# Side-chain swaps in a minibinder against an Imm40 family immunity protein

The target is an Imm40 family immunity protein from Acinetobacter.

Target sequence: MEINSTYSEFIKDKGVSLSLINPGSNEFALYFDDAMSALELLKIEKAIILGGDVLVDKNDELMYTYQQWGGEYAYLNWYFECNNNDLTQCYLESYNWTKEKLNEIKRIIDQFKAISLIVFVVKSS

Starting binder: SLIRRIQRLLGEVEGMTLQEILGDPAAVEAFRSIHEDVKRQGIDKEALSPEELQAAYLFEALAPRVLARAQ

In silico complex, binder last:
């Protein structure tokens, strides 16, 4: 499948605004399959992914996984620190870290048969 | 102790939105400092009371959210 949009265009088209649950936020959450597509756009753009949040959609209400499933799922939210002062090498590290997190999240959402959303925190250039 | 620092921080930010926390440099720095110490020392969750365990989990959920956006 060809990817014909920038990450910014993609999240405006596919994303769910988080302003209702995070007042003041300009962020968008992507349903999981859309988040997998967006991750590849971020790789193409060589973006550094600083972290992310995981939410669950239950009855059209978005909640963070630790709120819905309990504190032992707090680790699904993630924060990436680059161990290299050369930021051009950090984008691959952040991509790989994020992909590993999404794979782990996929296993959990399949186990729960959940509808999940992902928020990426992307470093501004 | 590390768990008492966590409990104090969570009390100080109680009722604040994520955006309010991000706008408070002292709160952001407290999250950063405690997060670094947790990474180095770990927290023995089996030694914690139920209240302390709840605080540890809440910190683990909030710290990545704050620190990712504060970078």
């Amino acid at each position: 499948m060809e990817i014909n949009s920038t990450y910014s265009e993609f999240i405006k088209d596919k994303g769910v605004s988080l302003s209702l649950i995070n007042p003041g936020s300009n962020e968008f959450a992507l349903y999981f399959d859309d988040a997998m597509s967006a991750l590849e756009l971020l790789k193409i753009e060589k973006a550094i992914i600083l972290g992310g949040d995981v939410l669950v959609d239950k009855n059209d209400e978005l909640m963070y996984t630790y709120q819905q499933w309990g504190g032992e799922y707090a680790y699904l939210n993630w924060y990436f620190e680059c161990n290299n002062n050369d930021l051009t090498q950090c984008y691959l590290e952040s991509y790989n870290w994020t992909k590993e997190k999404l794979n782990e999240i996929k296993r959990i959402i399949d186990q729960f048969k959940a509808i999940s959303l992902i928020v990426f925190v992307v470093k501004s250039s | 102790s590390l768990i008492r620092r966590i409990q104090r921080l969570l009390g100080e930010v109680e009722g604040m939105t994520l955006q309010e926390i991000l706008g408070d440099p002292a709160a952001v720095e407290a999250f950063r400092s405690i997060h670094e110490d947790v990474k180095r020392q770990g927290i023995d969750k089996e030694a914690l009371s139920p209240e302390e365990l709840q605080a540890a989990y809440l910190f683990e959920a909030l710290a990545p959210r704050v620190l990712a956006r504060a970078q």

All structures and binding changes here are computed predictions, not measurements.

## Trial 1: Asparagine in place of Arg69

The binder's Arg69, in helix 4, forms salt bridges with target Glu27 and Asp53 and touches Val121. Relative to the template (the best design so far, here the starting one), the asparagine variant is predicted to bind far worse. No reliable pose emerges, probably because a short, neutral amide cannot replace those salt bridges.

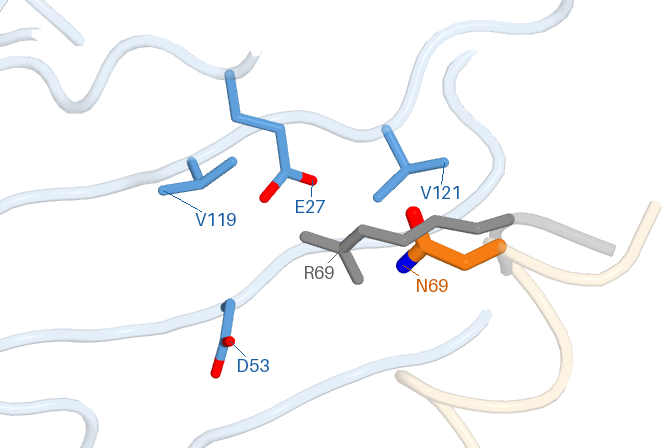
Asparagine (orange) in place of Arg69 (gray), with target Glu27, Asp53, Val119 and Val121 (blue). Each close-up shows one of several predicted models, with close polar atoms joined by dashes; the text goes by what most predictions agree on, which may be fewer bonds.

## Trial 2: Glutamine in place of Ala68

Ala68, also in helix 4, rests against target Leu50 and Val121. All told, the glutamine variant is expected to bind much more weakly. Its placement is uncertain, but this hydrophobic spot may lack room for a longer side chain.

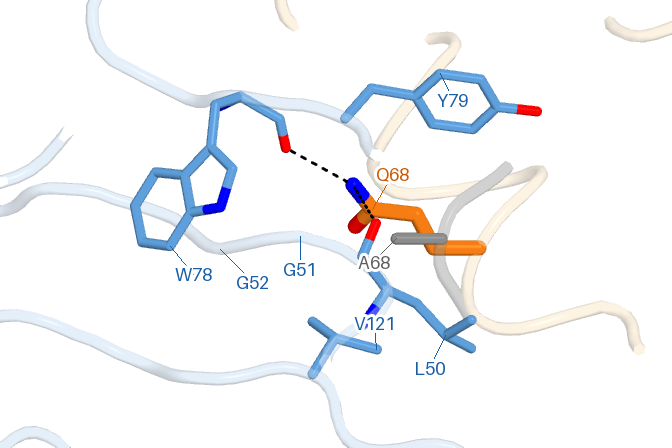
Glutamine in place of Ala68, with target Leu50 and Val121.

## Trial 3: Methionine in place of Leu67

Leu67, in helix 4, lies against target Tyr79. Methionine is predicted to be roughly neutral for binding, so leucine stays. Similarly long and hydrophobic, methionine keeps the contact, while Tyr79 gains a hydrogen bond with binder His35 and loses touch with binder Gln71.

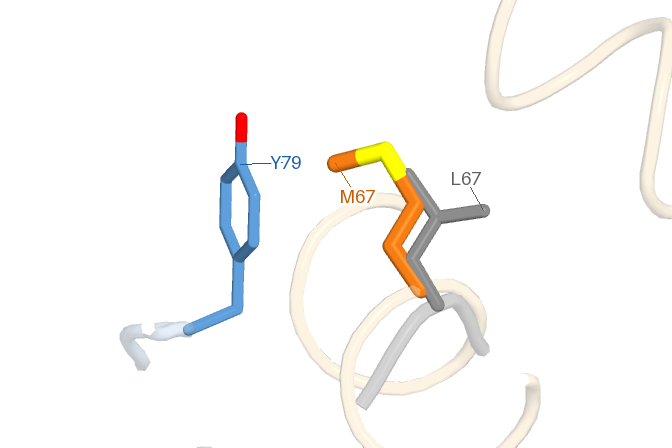
Methionine in place of Leu67, with target Tyr79.

## Trial 4: Aspartate in place of Ala68

This swap puts aspartate where alanine meets target Leu50 and Val121. The computed effect on binding is strongly detrimental. There is no dependable pose to inspect, but burying a charge against hydrophobic residues is likely costly.

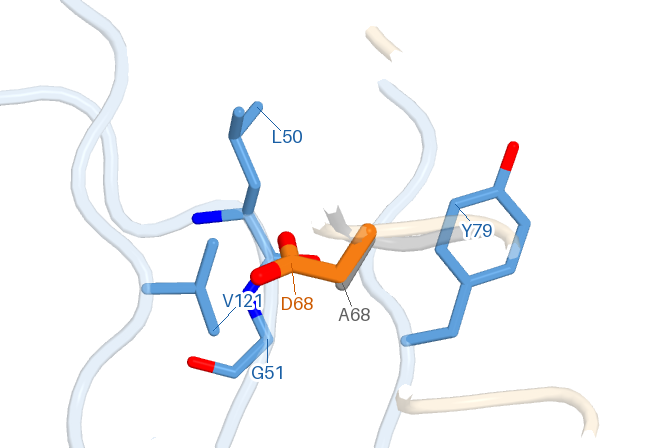
Aspartate in place of Ala68, overlaid on the template's pose, with target Leu50 and Val121.

## Trial 5: Valine in place of Tyr57

Tyr57, earlier in helix 4, touches target Gly71 and Glu72. Relative to the template, the valine variant is predicted to bind about the same and is not kept. Valine reaches only Gly71, suggesting that the Glu72 contact adds little.

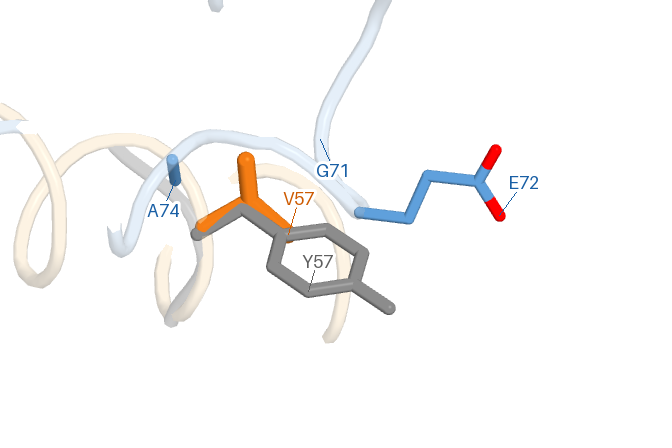
Valine in place of Tyr57, with target Gly71, Glu72 and Ala74.

## Trial 6: Valine in place of Leu67

Valine shortens the side chain that meets target Tyr79. Overall, this variant is modelled to bind more weakly. Valine makes no stable target contact, probably for lack of reach. Elsewhere in the binder, Lys39 picks up Tyr79, but Gln71 loses it and Pro64 loses target Trp78.

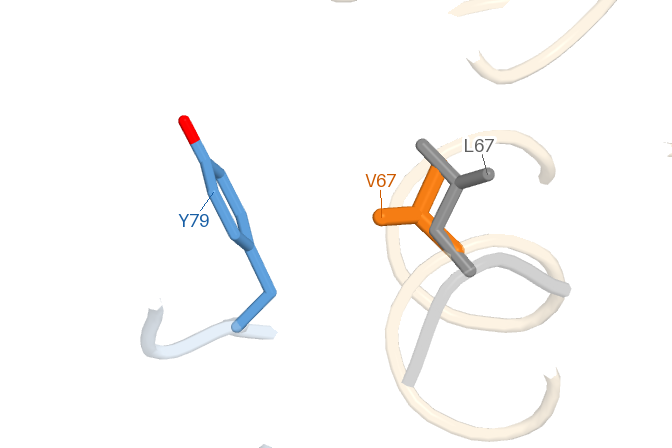
Valine in place of Leu67, with target Tyr79.

## Trial 7: Tyrosine in place of Arg65

Arg65, in helix 4, forms a salt bridge with target Asp53 and hydrogen bonds with Asn22, Tyr64 and Tyr66. Tyrosine is predicted to be favorable for binding and enters the template.

It lies against Asp53 and hydrogen-bonds only to Asn22, while binder Leu18 and Leu62 gain contacts with target Asn22 and Tyr66, respectively. Closer packing may outweigh the lost salt bridge.

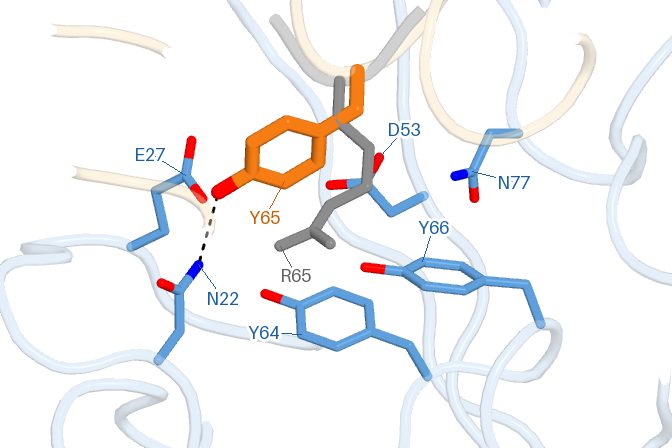
Tyrosine in place of Arg65, with target Asn22, Asp53, Tyr64 and Tyr66.

## Trial 8: Leucine in place of Ala61

Ala61, in helix 4, touches target Tyr66 and Ala74, and its backbone hydrogen-bonds to Asn77. The predicted effect of leucine is detrimental. It keeps Tyr66 and the backbone bond but loses Ala74, and binder Leu62 leaves Tyr66. Its bulk seems to disturb packing without earning new partners.

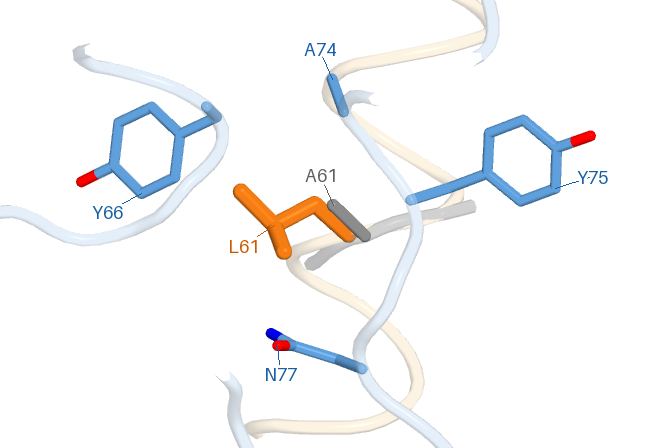
Leucine in place of Ala61, with target Tyr66, Ala74 and Asn77.

## Trial 9: Lysine in place of Tyr65

Tyr65 hydrogen-bonds to target Asn22 and rests on Asp53. Relative to the template, the lysine variant is expected to bind far worse. Lysine pairs with Asp53 and hydrogen-bonds to target Tyr64, but the Asn22 bond and the contacts of binder Leu18 and Leu62 vanish. Charge pairing apparently cannot replace them.

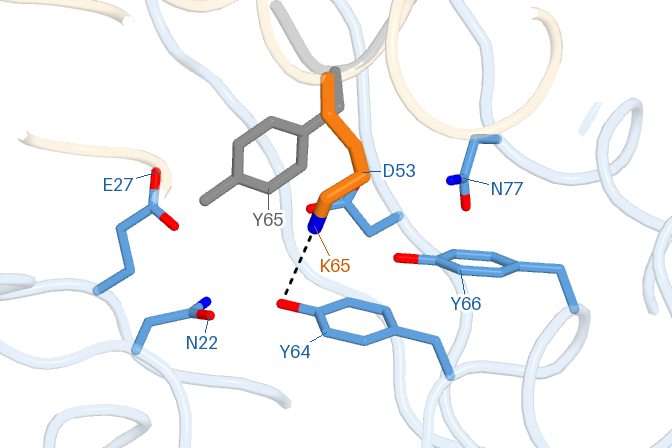
Lysine in place of Tyr65, with target Asn22, Asp53 and Tyr64.

## Trial 10: Alanine in place of Leu67

Alanine trims the side chain touching target Tyr79 to a methyl group. All told, this variant is predicted to bind much more weakly. It cannot be placed with confidence, but the methionine and valine results also suggest that this position needs hydrophobic reach.

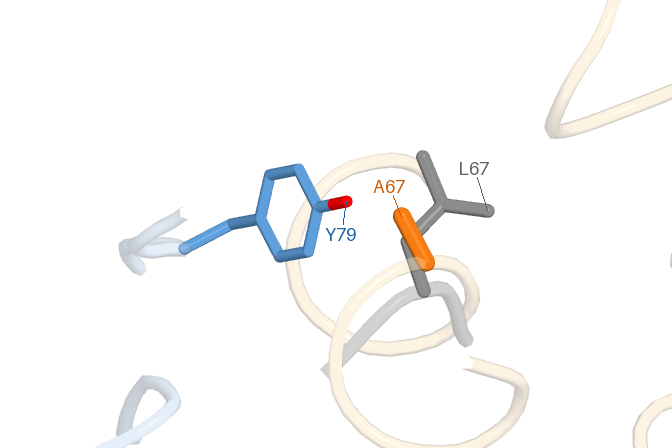
Alanine in place of Leu67, overlaid on the template's pose, with target Tyr79.

## Trial 11: Tryptophan in place of Ala61

This swap puts a large ring system where alanine meets target Tyr66, Ala74 and Asn77. Tryptophan is computed to be favorable for binding and joins Tyr65 in the template.

It contacts target Tyr64, Tyr66, Tyr75 and Asn77, keeping the backbone bond and adding another hydrogen bond to Asn77. Binder Leu62 again loses Tyr66, but the broad ring probably compensates by reaching tyrosines that leucine misses.

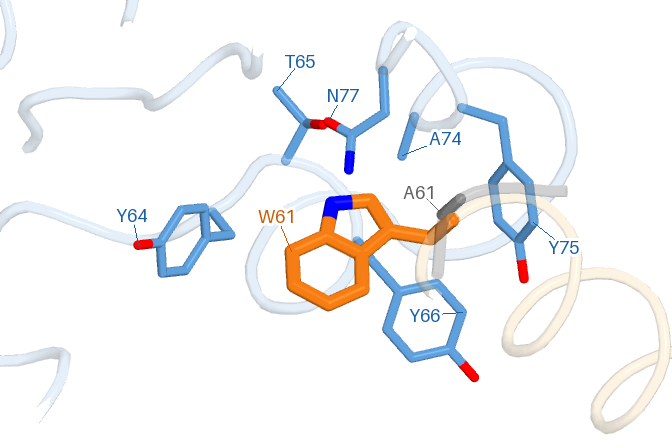
Tryptophan in place of Ala61, with target Tyr64, Tyr66, Tyr75 and Asn77.

## Trial 12: Arginine in place of Ala68

In this template, Ala68 touches only target Val121. The modelled effect of arginine is detrimental. It contacts target Leu50, Gly51, Tyr79 and Val121 and hydrogen-bonds to the Trp78 backbone, yet binder Pro64 loses Asn77 and Trp78. The long side chain may prop the helix away from the target.

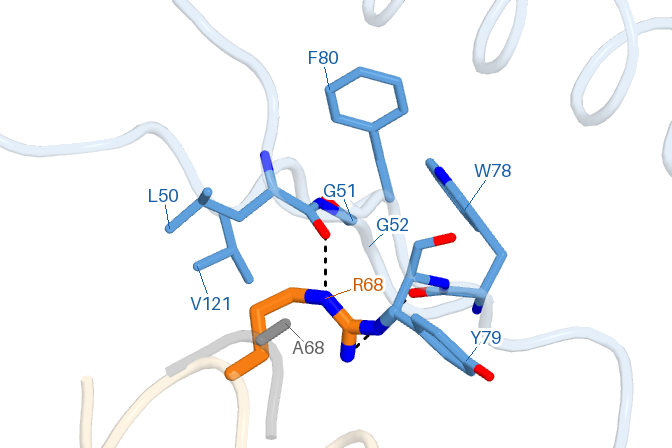
Arginine in place of Ala68, with target Leu50, Gly51, Trp78, Tyr79 and Val121.

## Trial 13: Leucine in place of Tyr65

Tyr65 still engages target Asn22 and Asp53. Relative to the template, the leucine variant is predicted to bind worse. Leucine touches target Asp53 and Tyr64 but cannot hydrogen-bond to Asn22. Binder Leu18 and Gln19 also lose their links to Asn22, and Trp61 stops packing against target Asn77. As with lysine, releasing Asn22 is a likely cost.

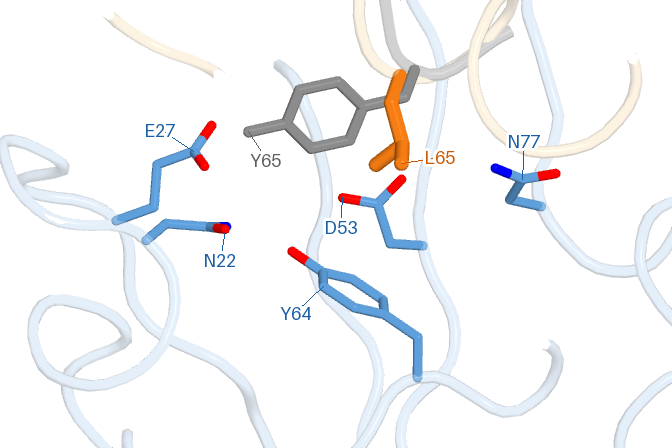
Leucine in place of Tyr65, with target Asn22, Asp53 and Tyr64.

## Trial 14: Phenylalanine in place of Tyr57

Tyr57 now touches target Gly71, Glu72 and Tyr75. Overall, the phenylalanine variant is expected to bind much as before, and tyrosine stays. Only the Tyr75 contact disappears, so the hydroxyl seems dispensable.

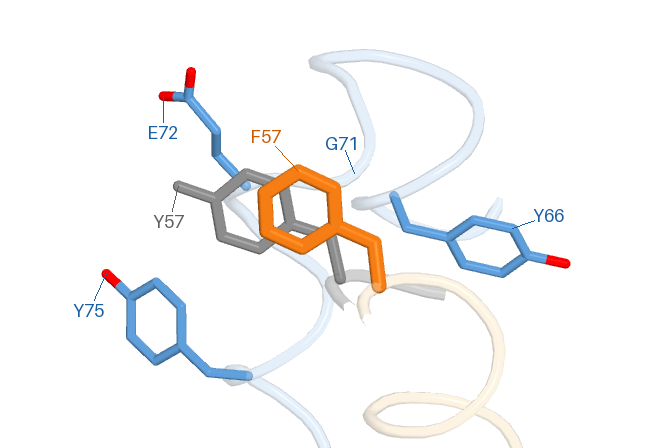
Phenylalanine in place of Tyr57, with target Gly71, Glu72 and Tyr75.

## Trial 15: Alanine in place of Gly23

Gly23, in binder helix 2, has no lasting target contact. Alanine is predicted to be about neutral for binding and is not adopted. It makes no lasting contact either, which probably explains the result.

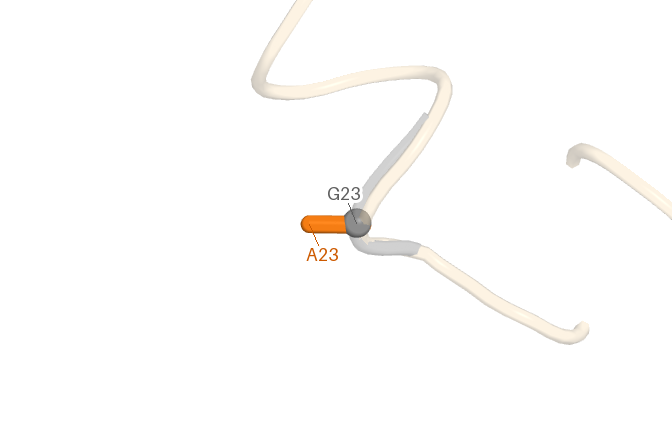
Alanine in place of Gly23, with no target residue near enough to draw.

## Trial 16: Asparagine in place of Gln71

Gln71, at the binder's tail, touches target Leu50 and hydrogen-bonds to the Phe80 backbone. The computed effect of asparagine is roughly neutral, and glutamine stays. The shorter amide loses both contacts, suggesting that they contribute little.

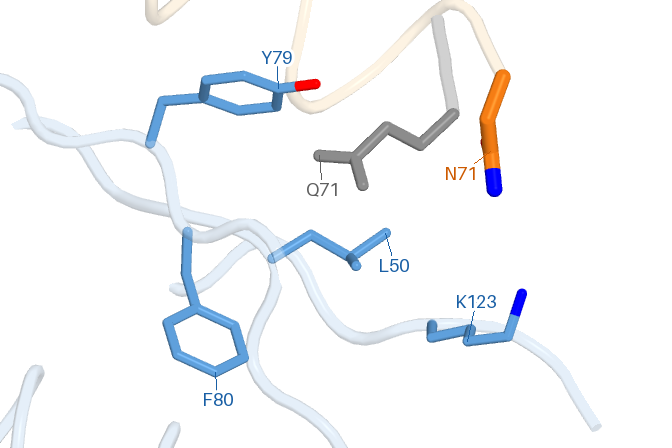
Asparagine in place of Gln71, with target Leu50 and Phe80.

## Trial 17: Glutamine in place of Ala68

Glutamine again replaces the alanine against target Val121, now in a template carrying Trp61 and Tyr65. Relative to that template, it is predicted to bind worse. It touches target Gly51, Gly52 and Val121 and hydrogen-bonds to the Gly52 backbone. As with arginine, binder Pro64 loses target Asn77 and Trp78, again suggesting crowding.

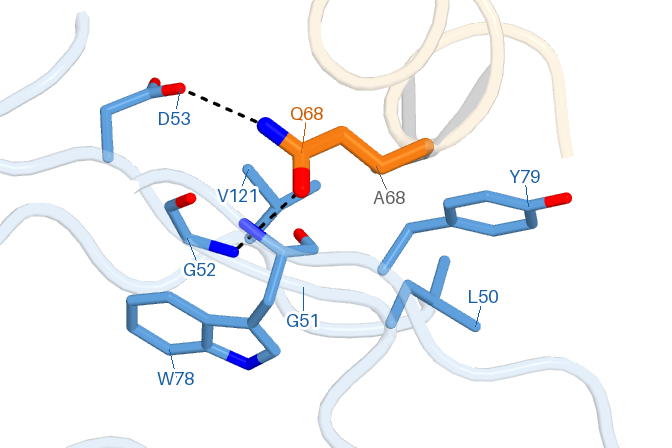
Glutamine in place of Ala68, with target Gly51, Gly52, Trp78 and Val121.

## Trial 18: Threonine in place of Pro64

Pro64, within helix 4, sits against target Asn77, Trp78 and Tyr79. All told, the threonine variant is modelled to bind more strongly and becomes the template. It touches the same residues, so contacts do not explain the gain. Restoring the backbone NH that proline lacks may steady the helix.

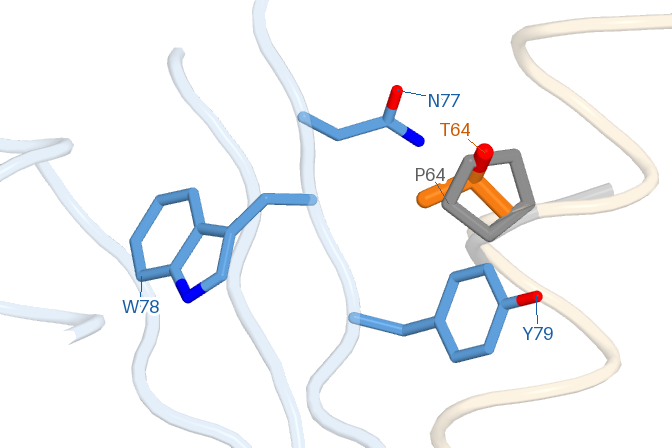
Threonine in place of Pro64, with target Asn77, Trp78 and Tyr79.

## The resulting design

The best design carries tryptophan in place of Ala61, threonine in place of Pro64 and tyrosine in place of Arg65. Its interface is confidently modelled, and it is predicted to bind far better than the start.

Final binder: SLIRRIQRLLGEVEGMTLQEILGDPAAVEAFRSIHEDVKRQGIDKEALSPEELQAAYLFEWLATYVLARAQ

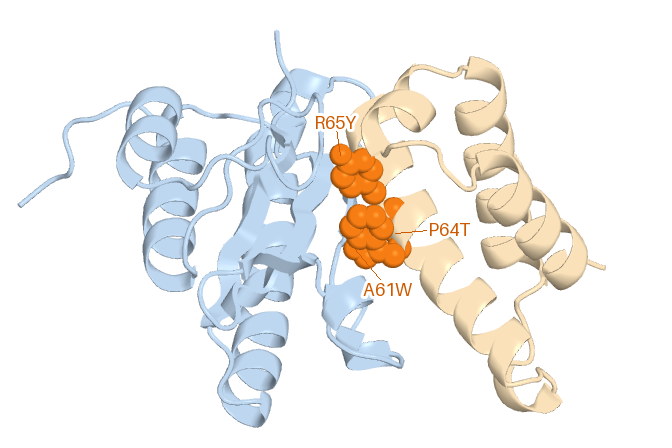
The final complex, with the target pale blue, the binder pale orange and the changed side chains as orange spheres.

## What this target wants from a binder

The predictions favor an interface carried by binder helix 4. They prefer tryptophan at 61, among the target's tyrosines; threonine over proline at 64; and tyrosine at 65, bonded to target Asn22. They also favor keeping a long hydrophobic side chain at 67 near target Tyr79, although that contact is not steady in the final model, along with a small alanine at 68 and arginine at 69, paired with target Glu27 and Asp53. Binder positions 23, 57 and 71 tolerate the swaps tried.

The predictions argue against leucine at 61, lysine or leucine at 65, short side chains at 67 and asparagine at 69. They also disfavor larger polar or charged residues at 68, even when these add contacts of their own.